# Mutating a minibinder against a Moorella putative gamma-glutamylcyclotransferase

The target was a putative gamma-glutamylcyclotransferase from Moorella.

Target sequence: MLKQEKIPIFVYGTLMSIHSNRMRSLGGDGPYLGVLHGYAIYQVAYDFPGIVPEPGGKVMGEVFYIPQQAFASLDRYEGVPDLYRREEAEVEMARGGTVRAQVYVWNGGPEGRKIPFSEQPWRPKV

Starting sequence of the 87-residue minibinder: MTIEEKDKEAEEYFKELKKENPEEFERQKKLQYLKLKAHLIENGYEDKIPEEISDESFLELAKFFIENQEDPDKDLERLKNIAKAMQ

This is the structural model for those sequences.
């Protein structure tokens, strides 16, 4: 049996390392800081954000490498397909280069307050 | 902010939102319901998913997710009780 390969995922909200241990609990390696281009981040609900495609947009977040098996439960946790869809996108890594990572994208469109890059990474209300 | 302060702030926010923008209130109520549904399915309680959500149960659910943002499954029993209260 070949060793199970870990798959990159970009997180930008409640799953970021400063807010949650879930990525590490799923066996994830990280965090690795990155910027997702071509999306904008919105405060879609009182307590969580979502991103939507937007030319010129930027989203600050983290890449983790998690086992492929983790995505089924993570998709359910993220409420796919009602809340988010999962797709691939290019992430510019802080250390250089790019990674094509999985990302959860909001299905509701641009709702709530748009969060400018100067206020990122996303933080819950304190 | 303490848990109590976060709960009070959220309660005040949603009470004002319902008065000032009922359409947005209903949208956010549905989002919290969908989040509950996802967590119940993830944890094998698909049969406990309520059909509707009351304003009272919504406020309890919103507070639950604020209090348990890091890991909502840590207090799954409370989450299930909130779902039961929705009938």

All structures and outcomes below were computed rather than measured, so real binding may differ.

## 1. His39→Phe

His39, in the binder's second helix, rested against the target's Tyr77. Replacing it with phenylalanine left predicted affinity about the same, and the starting design remained the running best. Phe39 made no consistent contact with the target, which suggests that this particular ring contact contributed little.

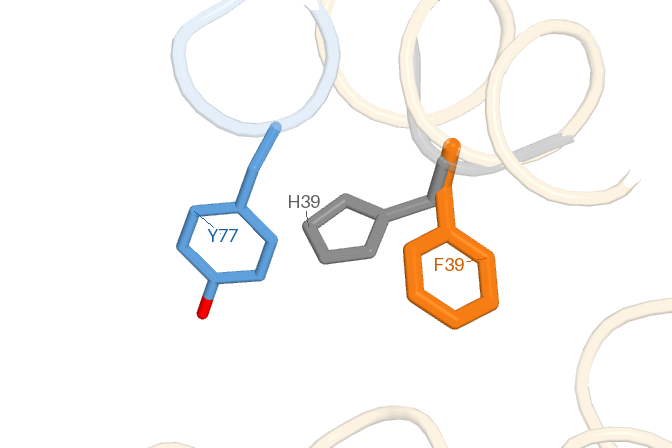
His39→Phe beside the target's Tyr77, with the old side chain in gray, the new one in orange and the target in blue. Dashes in these pictures mark polar contacts in a single prediction; the text goes by what most predictions agree on, which may be fewer bonds.

## 2. Lys35→Tyr

On the same binder helix, Lys35 formed a salt bridge with the target's Asp47 and lay against its Phe48. With tyrosine here, predicted affinity was much lower, and the mutation was dropped. The complex could not be modelled with confidence, leaving the new contacts unknown. Lysine probably suited the site because it combines a flexible hydrocarbon stem with a positive tip, whereas tyrosine is bulky and neutral.

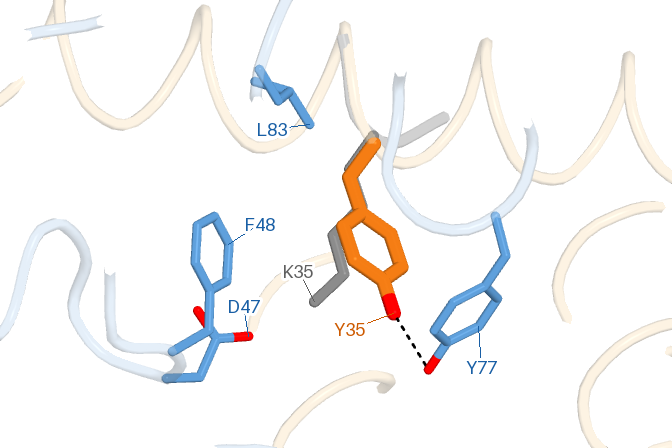
Lys35→Tyr with the target's Asp47, Phe48, Tyr77 and Leu83.

## 3. Ala62→Ile

Ala62, in the binder's third helix, had no lasting contact with the target. Isoleucine gave much higher predicted affinity, and this design became the running best. Ile62 reached the target's Tyr46, so the larger hydrophobic side chain may have filled space beside the ring that alanine left empty.

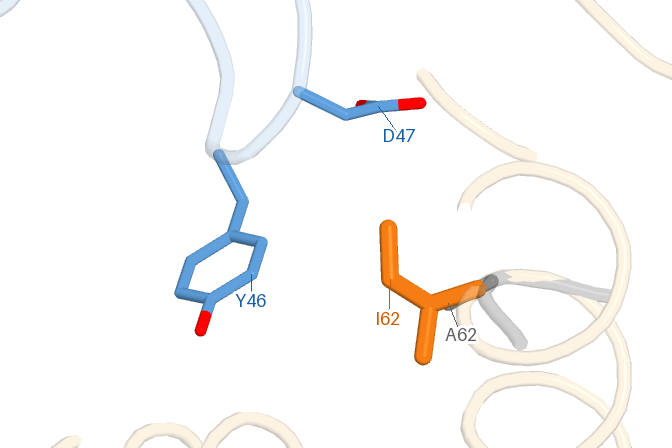
Ala62→Ile with the target's Tyr46 and Asp47.

## 4. Asp75→Arg

This mutation reversed the charge of Asp75, a binder loop residue that did not engage the target. Predicted affinity fell below that of the running best, so aspartate stayed.

Arg75 found no target partner either, but contacts shifted elsewhere. The binder's Asp71 and Asp73 lost their salt bridges to the target's Arg22, which paired with binder Glu42 instead. Binder His39 left target Tyr77, while binder Ile41 and Ile66 gained contacts. Adding positive charge may have unsettled an acidic loop that complemented Arg22.

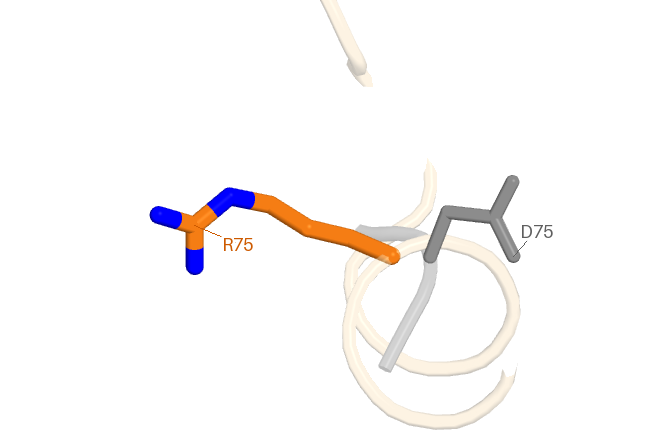
Asp75→Arg, with no target residue near enough to show.

## 5. Asp73→Glu

In the same binder loop, Asp73 formed a salt bridge with the target's Arg22. Lengthening it to glutamate lowered predicted affinity, and the change was discarded. Glu73 held no stable contact with the target. Since the charge was unchanged, the bridge apparently depended on where the carboxylate sat.

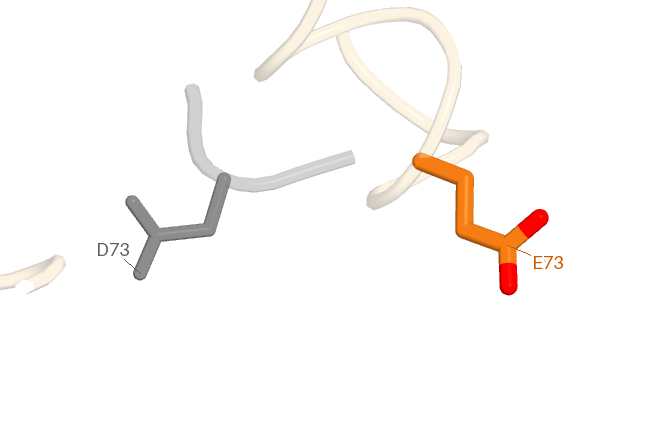
Asp73→Glu, with the earlier binder superimposed on the new pose and no target residue near enough to show.

## 6. Lys80→Leu

Lys80 sat in the binder's fourth helix, without a regular partner on the target. Predicted affinity was higher with leucine, making Ala62→Ile/Lys80→Leu the running best. Leu80 also stayed off the target, and binder Ile62 lost its contact with target Tyr46, so the contacts do not explain the gain. One possibility is that leucine improved the binder's own packing.

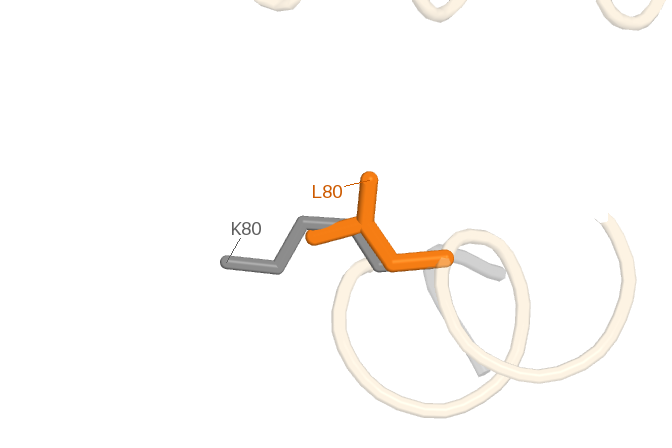
Lys80→Leu, with no target residue close enough to appear.

## 7. Gln32→Ile

Gln32, in the binder's second helix, was hydrogen-bonded to the target's Asp47. The isoleucine design had much lower predicted affinity than the running best and was set aside. Ile32 only grazed Asp47, and binder Leu31 lost contact with target Ala45. An isoleucine side chain cannot donate a hydrogen bond, so the carboxylate was probably deprived of a useful polar partner.

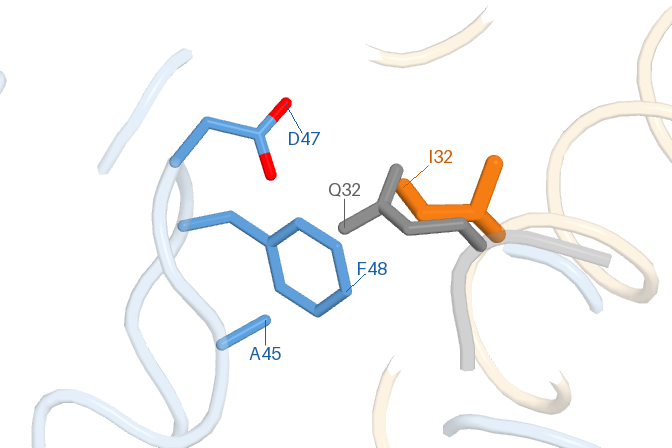
Gln32→Ile with the target's Ala45, Asp47 and Phe48.

## 8. Gln28→Leu

One helical turn earlier, the binder's Gln28 touched target Ala45 and hydrogen-bonded to the backbone of target Tyr46. Leucine made little difference to predicted affinity and was not adopted. Leu28 kept the Ala45 contact without the hydrogen bond, while binder Ile41 and Ile62 met target Arg76 and Tyr46, respectively. Either the bond was worth little or the added packing offset its loss.

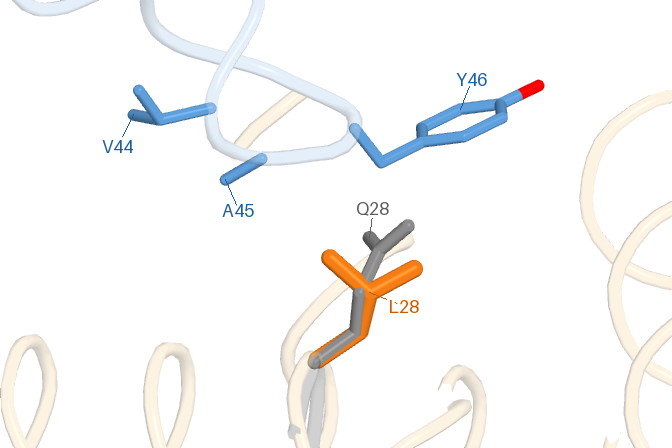
Gln28→Leu with the target's Val44, Ala45 and Tyr46.

## 9. His39→Trp

The binder's His39, still against target Tyr77, was this time changed to tryptophan. Predicted affinity dropped sharply, and histidine was retained. Trp39 touched Tyr77, but binder Glu42 no longer did. Given that phenylalanine had been tolerated, the likely problem was the bulk of tryptophan's double ring.

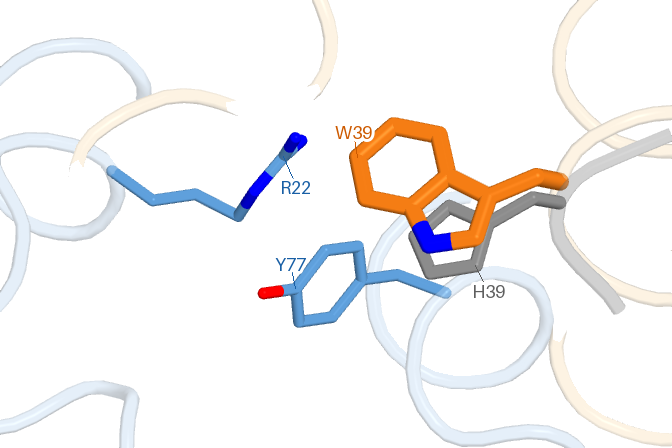
His39→Trp with the target's Arg22 and Tyr77.

## 10. Tyr13→Val

Tyr13, in the binder's first helix, leaned on the target's Tyr46. Valine brought much lower predicted affinity and was rejected. Val13 still reached Tyr46, as did binder Ile62, but the salt bridge from binder Asp71 to target Arg22 disappeared. A small branched side chain probably covered Tyr46 less fully than an aromatic ring had.

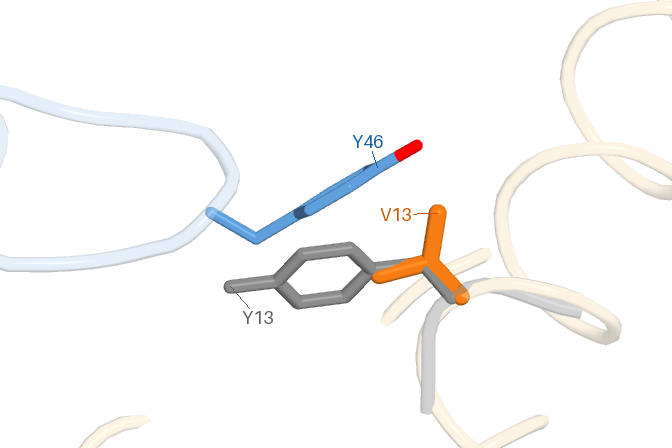
Tyr13→Val with the target's Tyr46.

## 11. Ile66→Lys

The binder's Ile66 met target Tyr46 from the third helix. When it became lysine, predicted affinity was far lower, and the running best stood. Lys66 kept the contact and binder Ile62 joined it, but binder Glu42 parted from target Tyr77 and binder Asp71 from target Arg22. Placing a charge among the nonpolar groups around Tyr46 was probably costly, since charged groups prefer to stay in water.

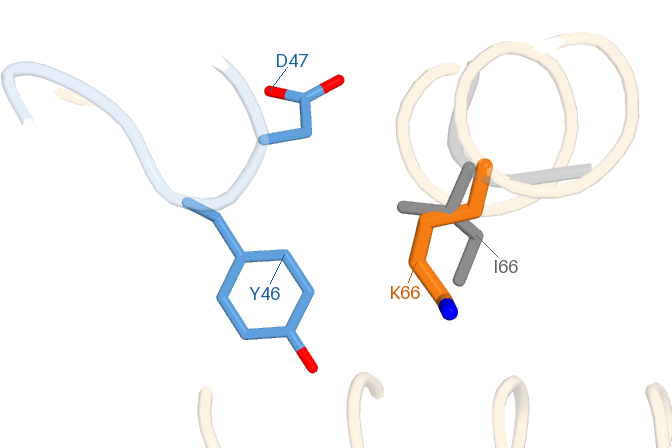
Ile66→Lys with the target's Tyr46 and Asp47.

## 12. Leu34→His

Leu34, in the binder's second helix, nestled against the target's Asp82 and Leu83. Histidine lowered predicted affinity greatly and was not kept. His34 touched the same pair. Binder Glu42 shifted from target Tyr77 to target Ser73 and a salt bridge with Arg76, and binder Ile62 regained target Tyr46. The polar imidazole was presumably a poorer match for Leu83 than another leucine.

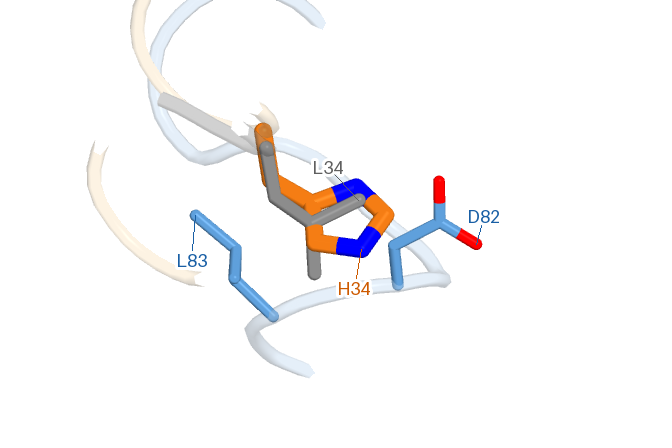
Leu34→His with the target's Asp82 and Leu83.

## 13. Lys6→Gln

Early in the binder's first helix, Lys6 lay against the target's last residue, Val126. Predicted affinity was essentially unchanged with glutamine, so lysine stayed. Gln6 merely brushed target Lys125 and Val126, while binder Ile62 touched target Tyr46. The contact made from position 6 seemed to matter little.

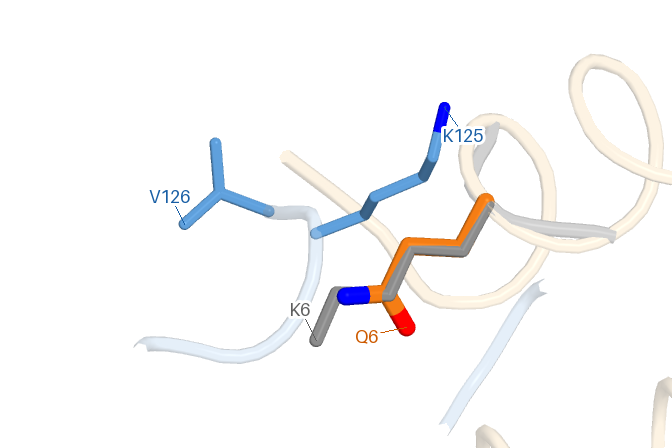
Lys6→Gln with the target's Lys125 and Val126.

## 14. Phe65→Tyr

Phe65, in the binder's third helix, made only glancing contact with the target's Asp47. Adding a hydroxyl to make tyrosine resulted in lower predicted affinity, and the mutation was dropped. Tyr65 remained marginal to Asp47. Binder Ile62 and Gln69 picked up target Tyr46 and Pro124, respectively, while binder Leu31 lost target Ala45. The hydroxyl may have been partly buried without a partner, though the contacts give no clear explanation.

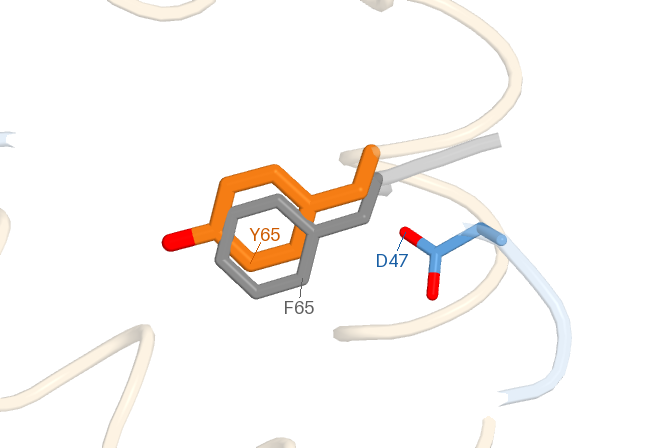
Phe65→Tyr with the target's Asp47.

## 15. Ala10→Ile

Ala10, in the binder's first helix, sat directly against the target's Tyr46. Predicted affinity came out lower with isoleucine, so alanine was retained. Ile10 still touched Tyr46, and binder Ile66 gained contact with target Asp47. Unlike Ala62, this alanine already reached the ring, so there may have been little room for extra bulk.

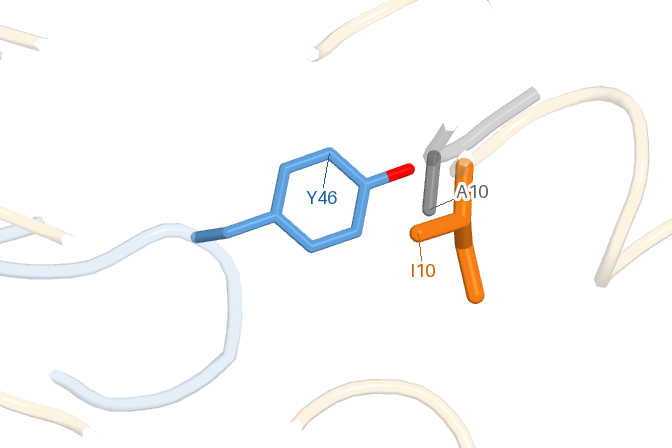
Ala10→Ile with the target's Tyr46.

## 16. Glu42→Asp

In the running best, Glu42 of the binder's second helix lay along the target's Arg76 and Tyr77. Shortening it to aspartate reduced predicted affinity, and glutamate stayed. Asp42 kept touching Arg76 and formed a salt bridge with it, but lost Tyr77; binder Ile62 again met target Tyr46. The longer side chain's reach may have been worth more than the new ion pair.

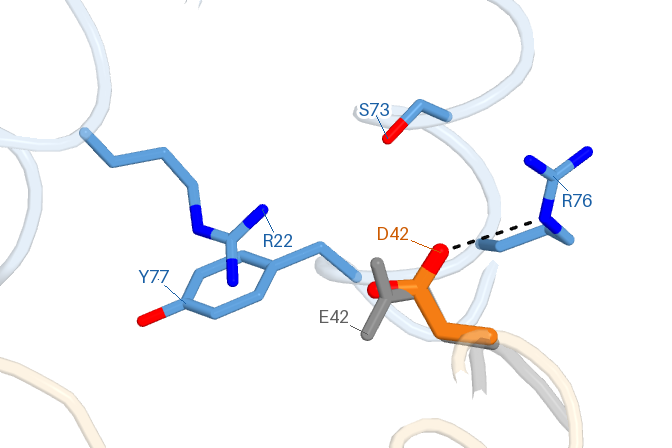
Glu42→Asp with the target's Arg22, Ser73, Arg76 and Tyr77.

## 17. Glu9→Lys

Glu9, in the binder's first helix, only skimmed the target's Tyr46 and Val126. Reversing its charge left predicted affinity about level with the running best, which was kept. Lys9 made the same faint contacts, suggesting a peripheral position with little preference for either charge.

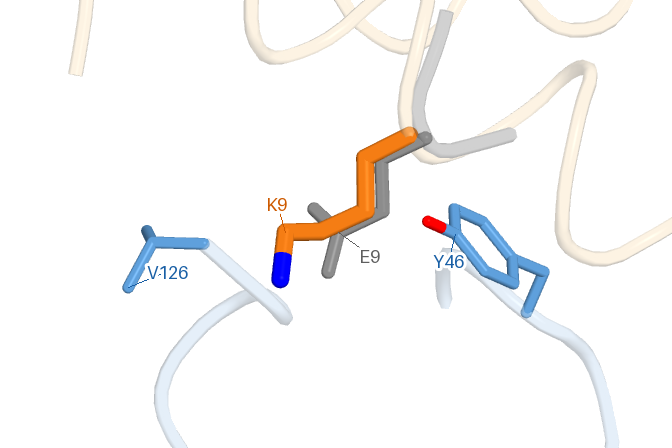
Glu9→Lys with the target's Tyr46 and Val126.

## 18. Phe14→Ile

Phe14, also in the binder's first helix, pressed against the target's Tyr46. Much lower predicted affinity followed the change to isoleucine, which was discarded. Ile14 had no persistent target contact. Although binder Ile62 reached Tyr46, binder Asp71 and Asp73 both lost their salt bridges to target Arg22. Removing the ring probably opened the pocket around Tyr46 and may have altered how the binder sat.

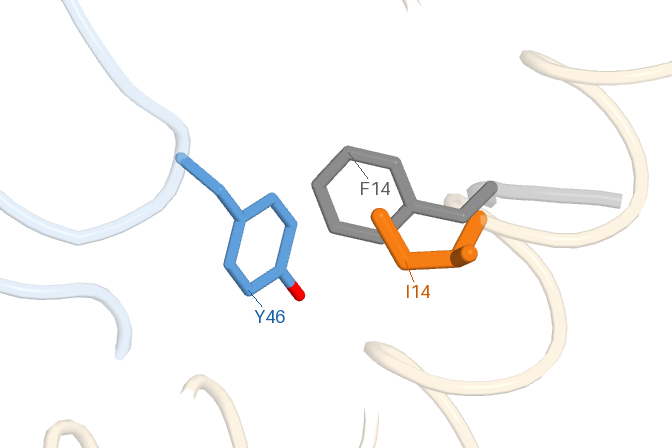
Phe14→Ile with the target's Tyr46.

## The final design

The best design overall was Ala62→Ile/Lys80→Leu, from design 6. Its predicted affinity was much higher than that of the starting design, and its interface was modelled with confidence. Neither new side chain consistently touched the target in this model, so their benefit may have been partly indirect.

Final sequence: MTIEEKDKEAEEYFKELKKENPEEFERQKKLQYLKLKAHLIENGYEDKIPEEISDESFLELIKFFIENQEDPDKDLERLLNIAKAMQ

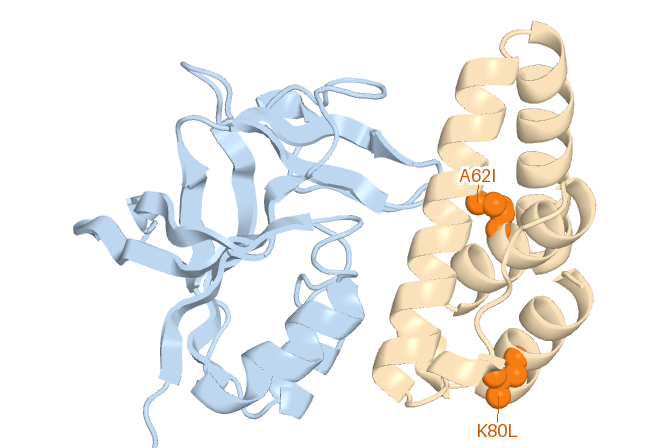
The whole final complex, with the target in pale blue, the binder in pale orange and the binder's Ile62 and Leu80 side chains as orange spheres.

## What this target wants from a binder

The predictions favored a snug, largely nonpolar pocket around the target's Tyr46, built from aromatic rings at binder positions 13 and 14, a small residue at 10 and a hydrophobic one at 66. Isoleucine at nearby position 62 and leucine at 80, off the interface, were both preferred to the starting residues.

The target's Asp47 was best served by polar partners: a hydrogen bond from binder Gln32 and a positive charge from binder Lys35. Beside the target's Leu83, the predictions favored leucine at binder position 34. Among the binder's acids, length mattered, with glutamate preferred at 42, against target Arg76 and Tyr77, and aspartate at 73, in an acidic loop facing target Arg22.

The changes to avoid, by these predictions, were replacing the pocket's rings with smaller branched side chains, putting charged or polar groups at binder positions 34, 65 or 66, adding much bulk at 10 or 39, and placing arginine at 75. Binder positions 6, 9 and 28 tolerated the mutations tried, as did 39 with phenylalanine, but none of those changes clearly raised predicted affinity.